The target is a heavy-metal-associated domain-containing protein from Betaproteobacteria.

Target sequence: MYQFNVEGMTCDHCAASITRSVQSVDPKAAVAVDIPSEQVRVETARSLADIEAAIVEAGYTVNSRHD

Starting antibody Fv, with the heavy chain (HC) and light chain (LC) each numbered sequentially: VH: EVQLVQSGAEVKKPGESLKISCKGSGYKFAYSKIGWVRQMPGKGLEWMGMIRPYFSEIYYSEKFKVQVTISADKSISTAYLQWSSLKASDTAMYYCARIPLRGPNKTLYWGQGTLVTVSS VL: DIVMTQTPLSLSVTPGQPASISCRSSQSLLDDFGFQLLHWYLQKPGQSPQLLIYNASYRASGVPDRFSGSGSGTDFTLKISRVEAEDVGVYYCMQSLEVSLTFGQGTKVEIK

Here is the predicted structure of the unmutated complex.
């Protein structure tokens, strides 16, 4: 389980964009996005760095991460 | 601000090799997707393929997968489109584009285009 | 590959009159999250393509409100409520549902 603090999640489809990008890296990943708290939680077998890269690839800023 | 700057126009002969470039700035290039689009003279837009630089993943459209090579150099924020042996039918305008952008509401960024002319 | 078919392929419009462009896809463009992954681009003469409408109906930043998009599934429409001289160019629909993106053939819009 990884947890990311993600800046810029201000639109209705931010959760979908992040989920789509993470699942392009790991199709089996479970993604939970909480826009008010700016948190993204990911259950995955992939590395922390790979999941962070997917979130950044979707166009968001990762301020911190926790594994 | 996001910018994609492509290398200059090329005039080549059939059989010559060519590598054209697309340099990104104003964003984290390594964590982006860069696509290539062909537009033959007077014709429409054709998707050629894309690269994910961080993951080193390359996706070609079926039409182009044996005709060109797509690559990137993350250290200089540059994507490439490359031919080993040009044909006259390769004469076209070639665009790079950054896709996808942050959320669906962001503007897709296109490079200015590179005109490649292949003639005997 | 998903086939994208535009009609008409060319359109000659009197300034101030409306215009409508149709795009049909060979399969539904609805993704697992409820978005229609259909986009409209304008390529003005001598320019790179520019985004007008994304996800079928959302205007890109800076696009005038005389442009609107609609449709779902396999049938999509771009409308220009009043065509102006600056709207001349070729309009393309594009799908992004599959990794292998495809464009419509383009619709050339001219002023009479």
């Amino acid at each position: 389980m990884y947890q990311f603090n993600v800046e810029g999640m201000t639109c209705d489809h931010c959760a979908a964009s992040i989920t789509r990008s993470v699942q392009s890296v790991d199709p089996k990943a479970a993604v939970a996005v909480d826009i008010p708290s700016e948190q993204v939680r990911v259950e995955t077998a992939r590395s922390l760095a790979d999941i962070e890269a997917a979130i950044v690839e979707a166009g968001y800023t990762v301020n911190s991460r926790h594994d | 601000e996001v910018q994609l700057v492509q290398s200059g126009a090329e005039v080549k002969k059939p059989g010559e090799s060519l590598k054209i470039s697309c340099k990104g700035s104003g964003y984290k290039f390594a964590y982006s997707k860069i696509g290539w689009v062909r537009q033959m003279p007077g014709k429409g837009l054709e998707w050629m393929g894309m690269i994910r630089p961080y993951f080193s993943e390359i996706y070609y459209s079926e039409k182009f997968k044996v005709q060109v090579t797509i690559s990137a150099d993350k250290s200089i924020s540059t994507a490439y489109l490359q031919w080993s042996s040009l044909k006259a039918s390769d004469t076209a305008m070639y665009y790079c584009a950054r896709i996808p952008l942050r959320g669906p509401n962001k503007t897709l960024y296109w490079g200015q285009g590179t005109l490649v002319t292949v003639s005997s | 590959d998903i086939v994208m078919t535009q009609t008409p392929l060319s359109l000659s419009v009197t300034p101030g009159q409306p215009a409508s462009i149709s795009c049909r896809s060979s399969q539904s463009l609805l993704d697992d999250f409820g978005f229609q992954l259909l986009h409209w681009y304008l390529q003005k003469p001598g320019q790179s393509p520019q985004l007008l409408i994304y996800n079928a109906s959302y205007r890109a930043s800076g696009v005038p409100d005389r442009f609107s998009g609609s449709g779902s599934g396999t049938d999509f429409t771009l409308k220009i409520s009043r065509v102006e001289a600056e709207d001349v160019g070729v309009y393309y629909c594009m799908q992004s549902l599959e990794v292998s993106l495809t464009f419509g053939q383009g619709t050339k819009v001219e002023i009479k």

All structures and outcomes here are computed predictions, not measurements.

Step 1 changes R to L at HC position 102, in CDR-H3. The arginine hydrogen-bonds to the backbone of target G59 and rests against G59 and Y60. Introduce this edit and what you get is a large improvement in predicted binding, so it becomes the running best. The leucine only grazes target S17 and R20, while LC N55 gains a hydrogen bond to target H13. With so little contact from the leucine itself, the benefit probably comes from removing a long, positively charged side chain.

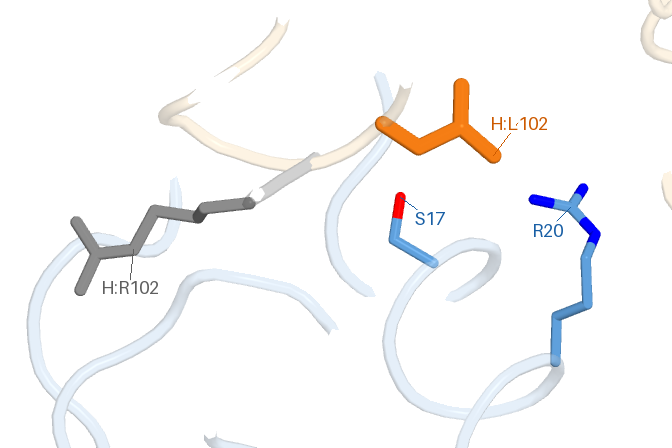
R to L at HC position 102 near target S17 and R20, with the old binder laid onto the new pose, the old side chain gray, the new one orange and target residues blue. Throughout, dashed lines are the polar contacts of just the one model drawn; the text goes by what most predictions agree on, which may be fewer bonds.

Step 2 changes P to V at HC position 53, in CDR-H2, where the proline has no lasting contact with the target. With this edit, the binder is predicted to grip the target better, and the valine is carried forward. It makes no lasting contact either, so the contacts do not explain the gain.

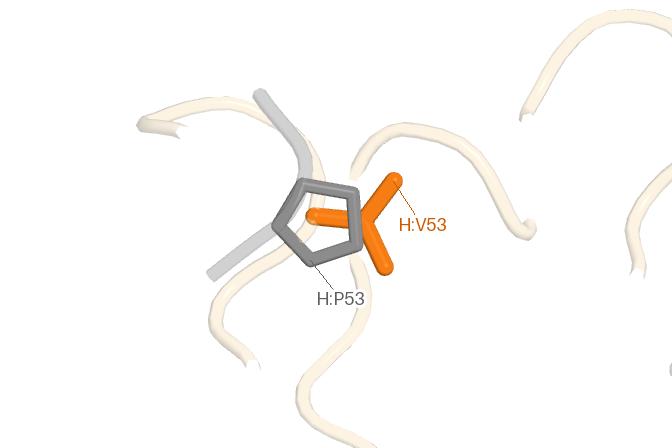
P to V at HC position 53, with no target residue close enough to draw.

Step 3 changes P to I at HC position 100, in CDR-H3. The proline sits against target A58. Under this edit, modelled binding is essentially unaffected, and the running best stands. The isoleucine brushes target A58 and G59, and LC Y54 loses its contact with target H13. The position appears to accept either nonpolar residue.

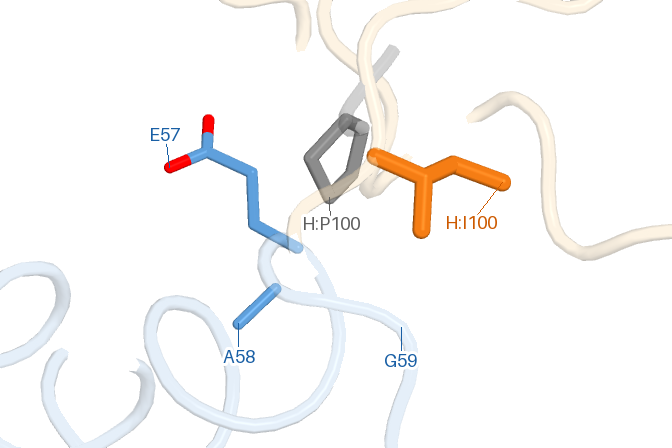
P to I at HC position 100, beside target E57, A58 and G59.

Step 4 changes K to R at HC position 33, Y to R at HC position 54 and N to E at LC position 55. The lysine, in CDR-H1, lies against target E57. The tyrosine, in CDR-H2, hydrogen-bonds to target D50 and covers D50 and A53, and the asparagine, in CDR-L2, just reaches target H13. What these edits do to predicted binding is weaken it greatly, and none is kept.

HC R33 forms a salt bridge with target E57, and HC R54 forms one with D50 while touching A49 and A53. LC E55 holds no contact, and packing elsewhere on target A58, T19 and H13 is lost. HC K28 pairs with target E52 but also approaches the like-charged R65. The added salt bridges apparently do not offset the losses, although this step cannot single out one edit as the cause.

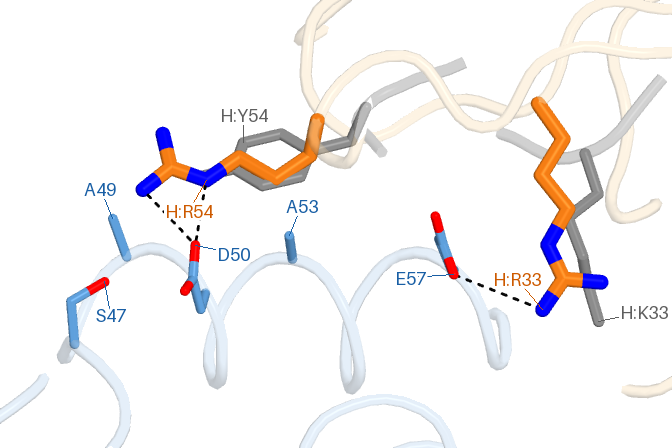
Y to R at HC position 54 and K to R at HC position 33, with target A49, D50, A53 and E57.

Step 5 changes S to H at HC position 32, P to I at HC position 100 and L to G at HC position 102. In the running best, the CDR-H1 serine skims target E57, the proline rests on A58, and the leucine lightly touches H13 and A58. Introduce these edits and what you get is an improvement in computed binding, so all three enter the running best.

HC H32 packs against target V56, and HC I100 brushes A58 and G59. The backbone of HC G102 hydrogen-bonds to that of target A58, and HC G103 gains a backbone hydrogen bond with Y60. HC F55 also picks up target A54, and HC K106 picks up H13. Glycine may let CDR-H3 settle close enough to bond through its main chain, but the credit belongs to the three edits together.

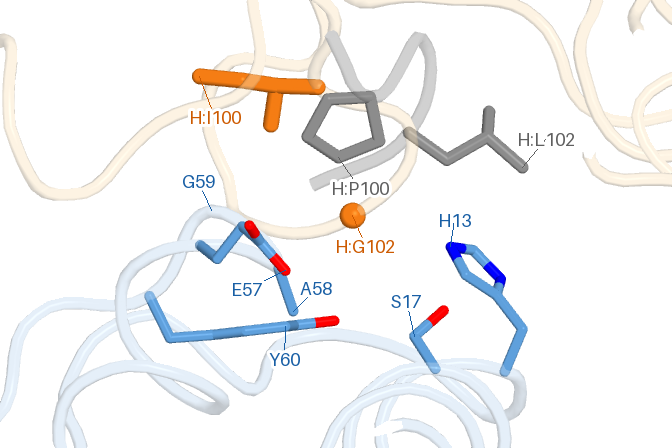
L to G at HC position 102 and P to I at HC position 100, with target H13, A58, G59 and Y60.

Step 6 changes Y to P at HC position 54, replacing the residue that hydrogen-bonds to target D50 and lies over D50 and A53. With this edit, the binder is expected to grip the target far worse, and the tyrosine stays. Proline keeps only the A53 contact. The bond between HC G102 and target A58 disappears, as does the packing of HC F55 on A54 and HC K106 on H13, though HC P104 now meets Y60 and LC F33 meets R20. Proline has neither the aromatic ring nor the hydroxyl, and its constrained backbone may also reshape the loop.

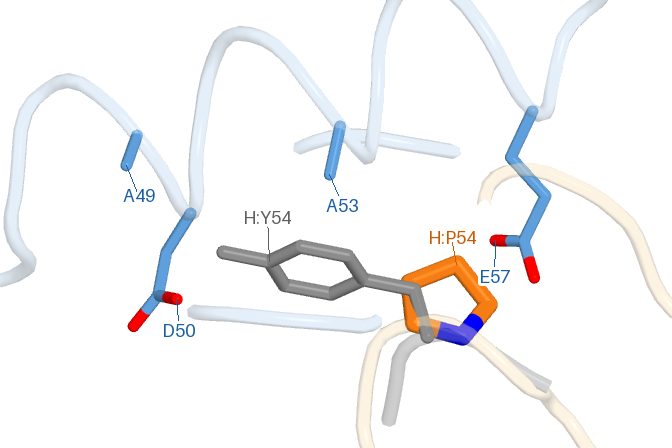
Y to P at HC position 54, with target A49, D50, A53 and E57.

Step 7 changes P to Y at HC position 104, in CDR-H3. The proline rests on G8, in a target loop. Under this edit, predicted binding is worse, and the running best is unchanged. The tyrosine only skims target H13. HC G103 loses its bond to target Y60, and HC F55 and HC K106 lose their packing on A54 and H13, respectively. The proline may hold CDR-H3 in a shape that supports these contacts.

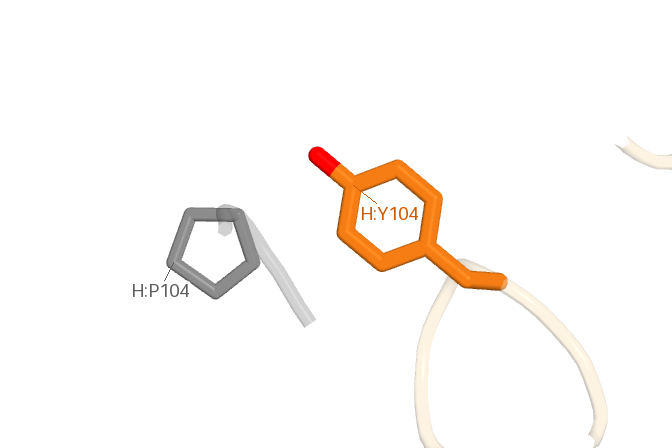
P to Y at HC position 104, with the old binder laid onto the new pose and no target residue close enough to draw.

Step 8 changes Y to V at HC position 54, F to L at HC position 55 and I to L at HC position 100. The tyrosine engages target D50 and A53, the neighbouring phenylalanine covers V25, D50, A53 and A54, and the isoleucine grazes A58 and G59. What these edits do to modelled binding is weaken it sharply, and they are dropped. The complex has no reliable predicted arrangement, so new contacts cannot be read. Trading two adjacent rings for smaller aliphatic groups plausibly leaves the target helices poorly covered, but the edits are not separated here.

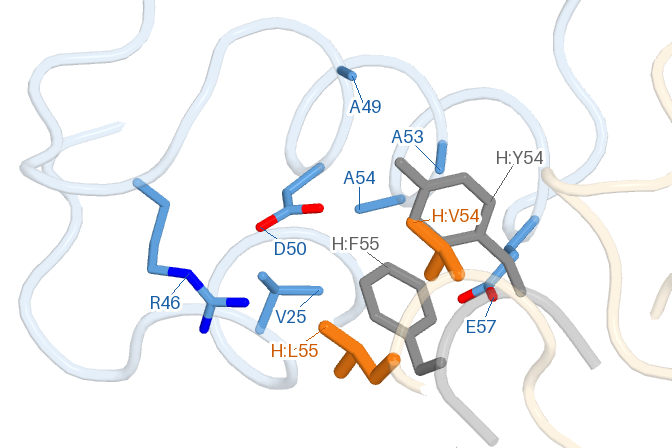
F to L at HC position 55 and Y to V at HC position 54, with target V25, D50, A53 and A54.

Step 9 changes Y to R at HC position 54, this time alone. The tyrosine again starts out against target A53 and hydrogen-bonded to D50. Introduce this edit and what you get is a steep decline in predicted binding, so the running best stands. The arginine touches target A49 and A53 and forms a salt bridge with D50. HC Y31 gains target E52 and LC F33 gains R20, but HC H32 loses V56 and HC F55 loses A54. Matching the charge of D50 seems a poor substitute for the fit of the tyrosine, and this edit could account for much of step 4.

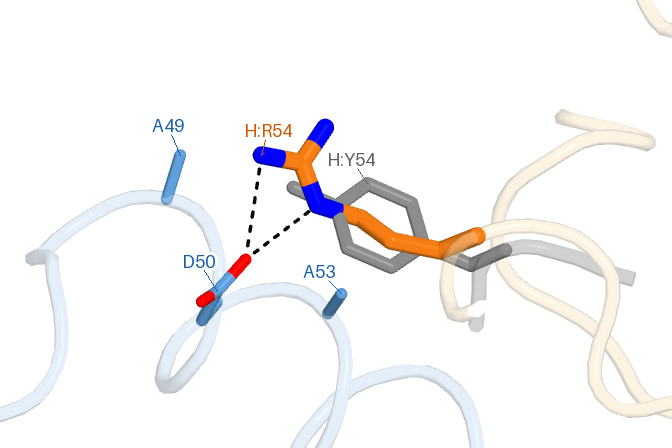
Y to R at HC position 54, with target A49, D50 and A53.

Step 10 changes F to K at HC position 55, whose ring lies across target V25, D50, A53 and A54. With this edit, the binder is computed to grip the target far worse, and the phenylalanine is retained. No dependable placement emerges for the variant. Despite D50, the patch is mostly nonpolar, and burying a charged amine against valine and alanines is likely to be costly.

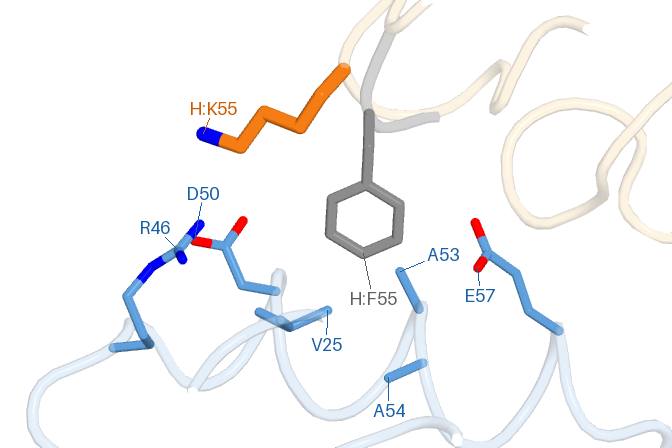
F to K at HC position 55, with target V25, R46, D50, A53 and A54.

Step 11 changes Y to M at LC position 54, a framework site where the tyrosine leans on target H13. Under this edit, expected binding is about the same, and the edit is not carried forward. Methionine makes only glancing contact with H13, which suggests that this tyrosine contributes little.

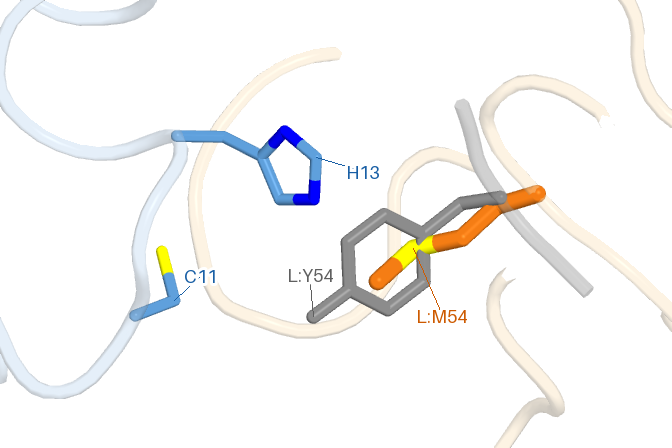
Y to M at LC position 54, with target C11 and H13.

Step 12 changes D to Q at LC position 31, in CDR-L1. The aspartate sits against target R20 and forms a salt bridge with it. What this edit does to predicted binding is leave it much as is, and the running best keeps its aspartate. Glutamine just reaches target A16 and R20, while the backbones of LC S96 and LC L97 gain hydrogen bonds to R20. These may compensate for the missing salt bridge.

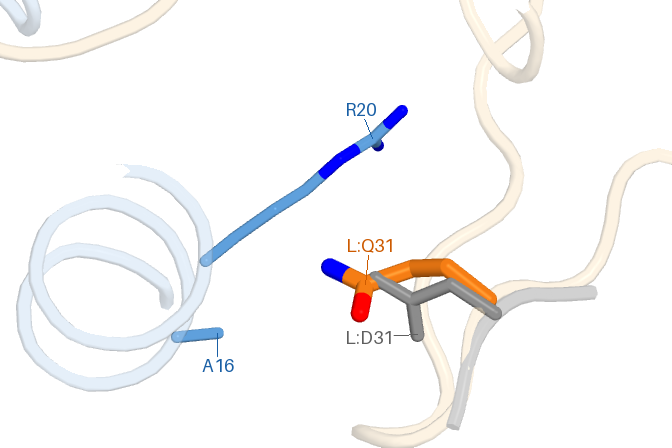
D to Q at LC position 31, with target A16 and R20.

Step 13 changes G to L at HC position 103, where the glycine makes a backbone hydrogen bond with target Y60. Introduce this edit and what you get is no real shift in modelled binding, so the glycine remains. Leucine preserves the bond and packs against target H13. HC I100 settles onto target G59, while HC K106 gives up its packing on H13. The bond needs no particular side chain, and the changes in packing seem to cancel.

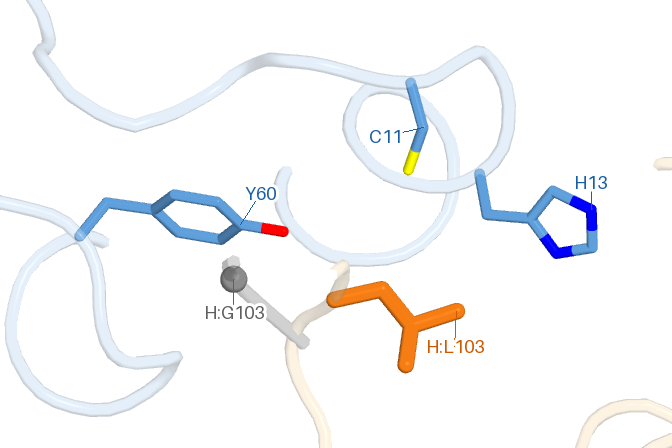
G to L at HC position 103 near target C11, H13 and Y60, with the old binder laid onto the new pose.

Step 14 changes H to N at HC position 32, R to H at HC position 52 and G to F at HC position 103. The histidine rests on target V56, and the glycine bonds to Y60. The arginine, in CDR-H2, hydrogen-bonds to target S24 and lies along E57 in a salt bridge. With these edits, the binder is predicted to grip the target far worse, and all are discarded. Its position on the target is too uncertain to assign contacts. A shorter, mostly neutral histidine is unlikely to link S24 and E57 as arginine does, though either other edit may contribute.

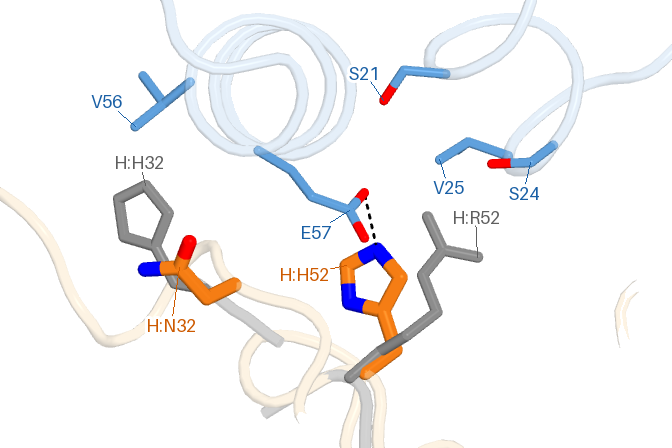
R to H at HC position 52 and H to N at HC position 32, with target S24, V56 and E57.

Step 15 changes Y to W at HC position 31, R to L at HC position 52 and F to L at LC position 33. The CDR-H1 tyrosine covers target A53 and V56, the arginine links S24 and E57, and the CDR-L1 phenylalanine lies on A16 and T19. Under these edits, computed binding is far worse, and the running best stands. Again there is no trustworthy model of the complex. Leucine cannot replace the polar bonds of the arginine, but two aromatic contacts change as well, so the cause is unresolved.

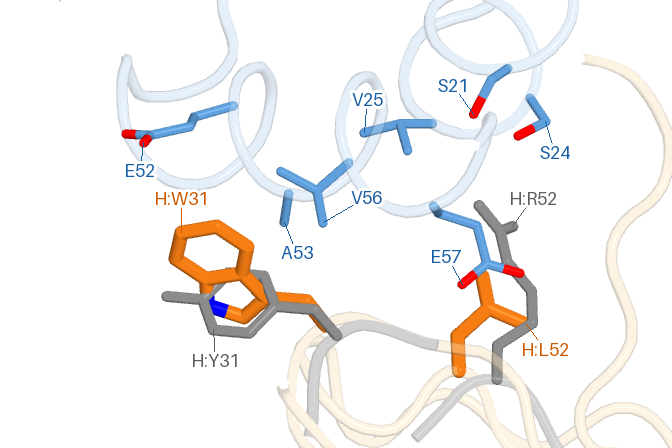
Y to W at HC position 31 and R to L at HC position 52, with target S24, A53, V56 and E57.

Step 16 changes R to S at HC position 52, so only the residue joining target S24 and E57 is altered. What this edit does to predicted binding is weaken it, and the arginine is kept. Serine hydrogen-bonds to E57, but the salt bridge, the packing and the bond to S24 are gone. Reach and positive charge both appear useful here. The remaining hydrogen bond may be why the drop is smaller than in steps 14 and 15, although those carry other edits.

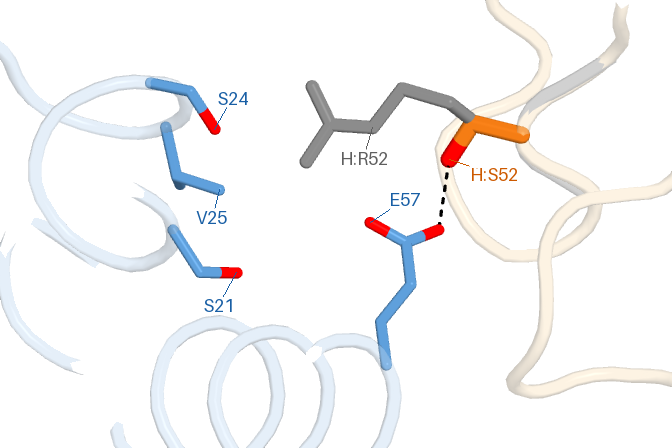
R to S at HC position 52, with target S21, S24, V25 and E57.

The best design overall is the one from step 5. It differs from the start by S to H at HC position 32, P to V at HC position 53, P to I at HC position 100 and R to G at HC position 102. It is predicted to bind far better than the start, and its interface is modelled with confidence.

Final sequence: VH: EVQLVQSGAEVKKPGESLKISCKGSGYKFAYHKIGWVRQMPGKGLEWMGMIRVYFSEIYYSEKFKVQVTISADKSISTAYLQWSSLKASDTAMYYCARIILGGPNKTLYWGQGTLVTVSS VL: DIVMTQTPLSLSVTPGQPASISCRSSQSLLDDFGFQLLHWYLQKPGQSPQLLIYNASYRASGVPDRFSGSGSGTDFTLKISRVEAEDVGVYYCMQSLEVSLTFGQGTKVEIK

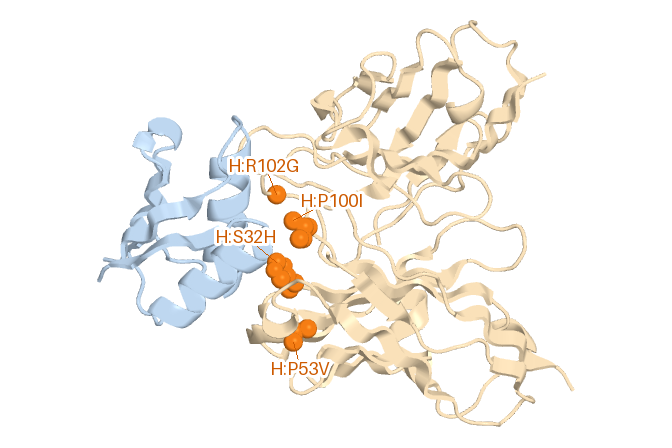
The final complex, with the target pale blue, the binder pale orange and the side chains that differ from the start as orange spheres.

The predictions favor a binder anchored by CDR-H2 on the target helices. That means tyrosine at HC position 54 for target D50 and A53, phenylalanine at HC position 55 for the nonpolar patch of V25, A53 and A54, and arginine at HC position 52 to span S24 and E57. Between them, HC position 53 does better as valine than as proline. In CDR-H3 the favored design has glycine at HC position 102 and proline at HC position 104, with backbone hydrogen bonds to target A58 and Y60. HC Y31, HC H32, LC F33 and LC F35 add ring packing whose individual worth is untested, while LC positions 31 and 54 and HC positions 100 and 103 tolerate the single edits tried.

The predictions argue against arginine at HC position 102, lysine at HC position 55, tyrosine at HC position 104 and shorter side chains at HC position 52. They also argue against giving up the tyrosine at HC position 54, even for a new salt bridge.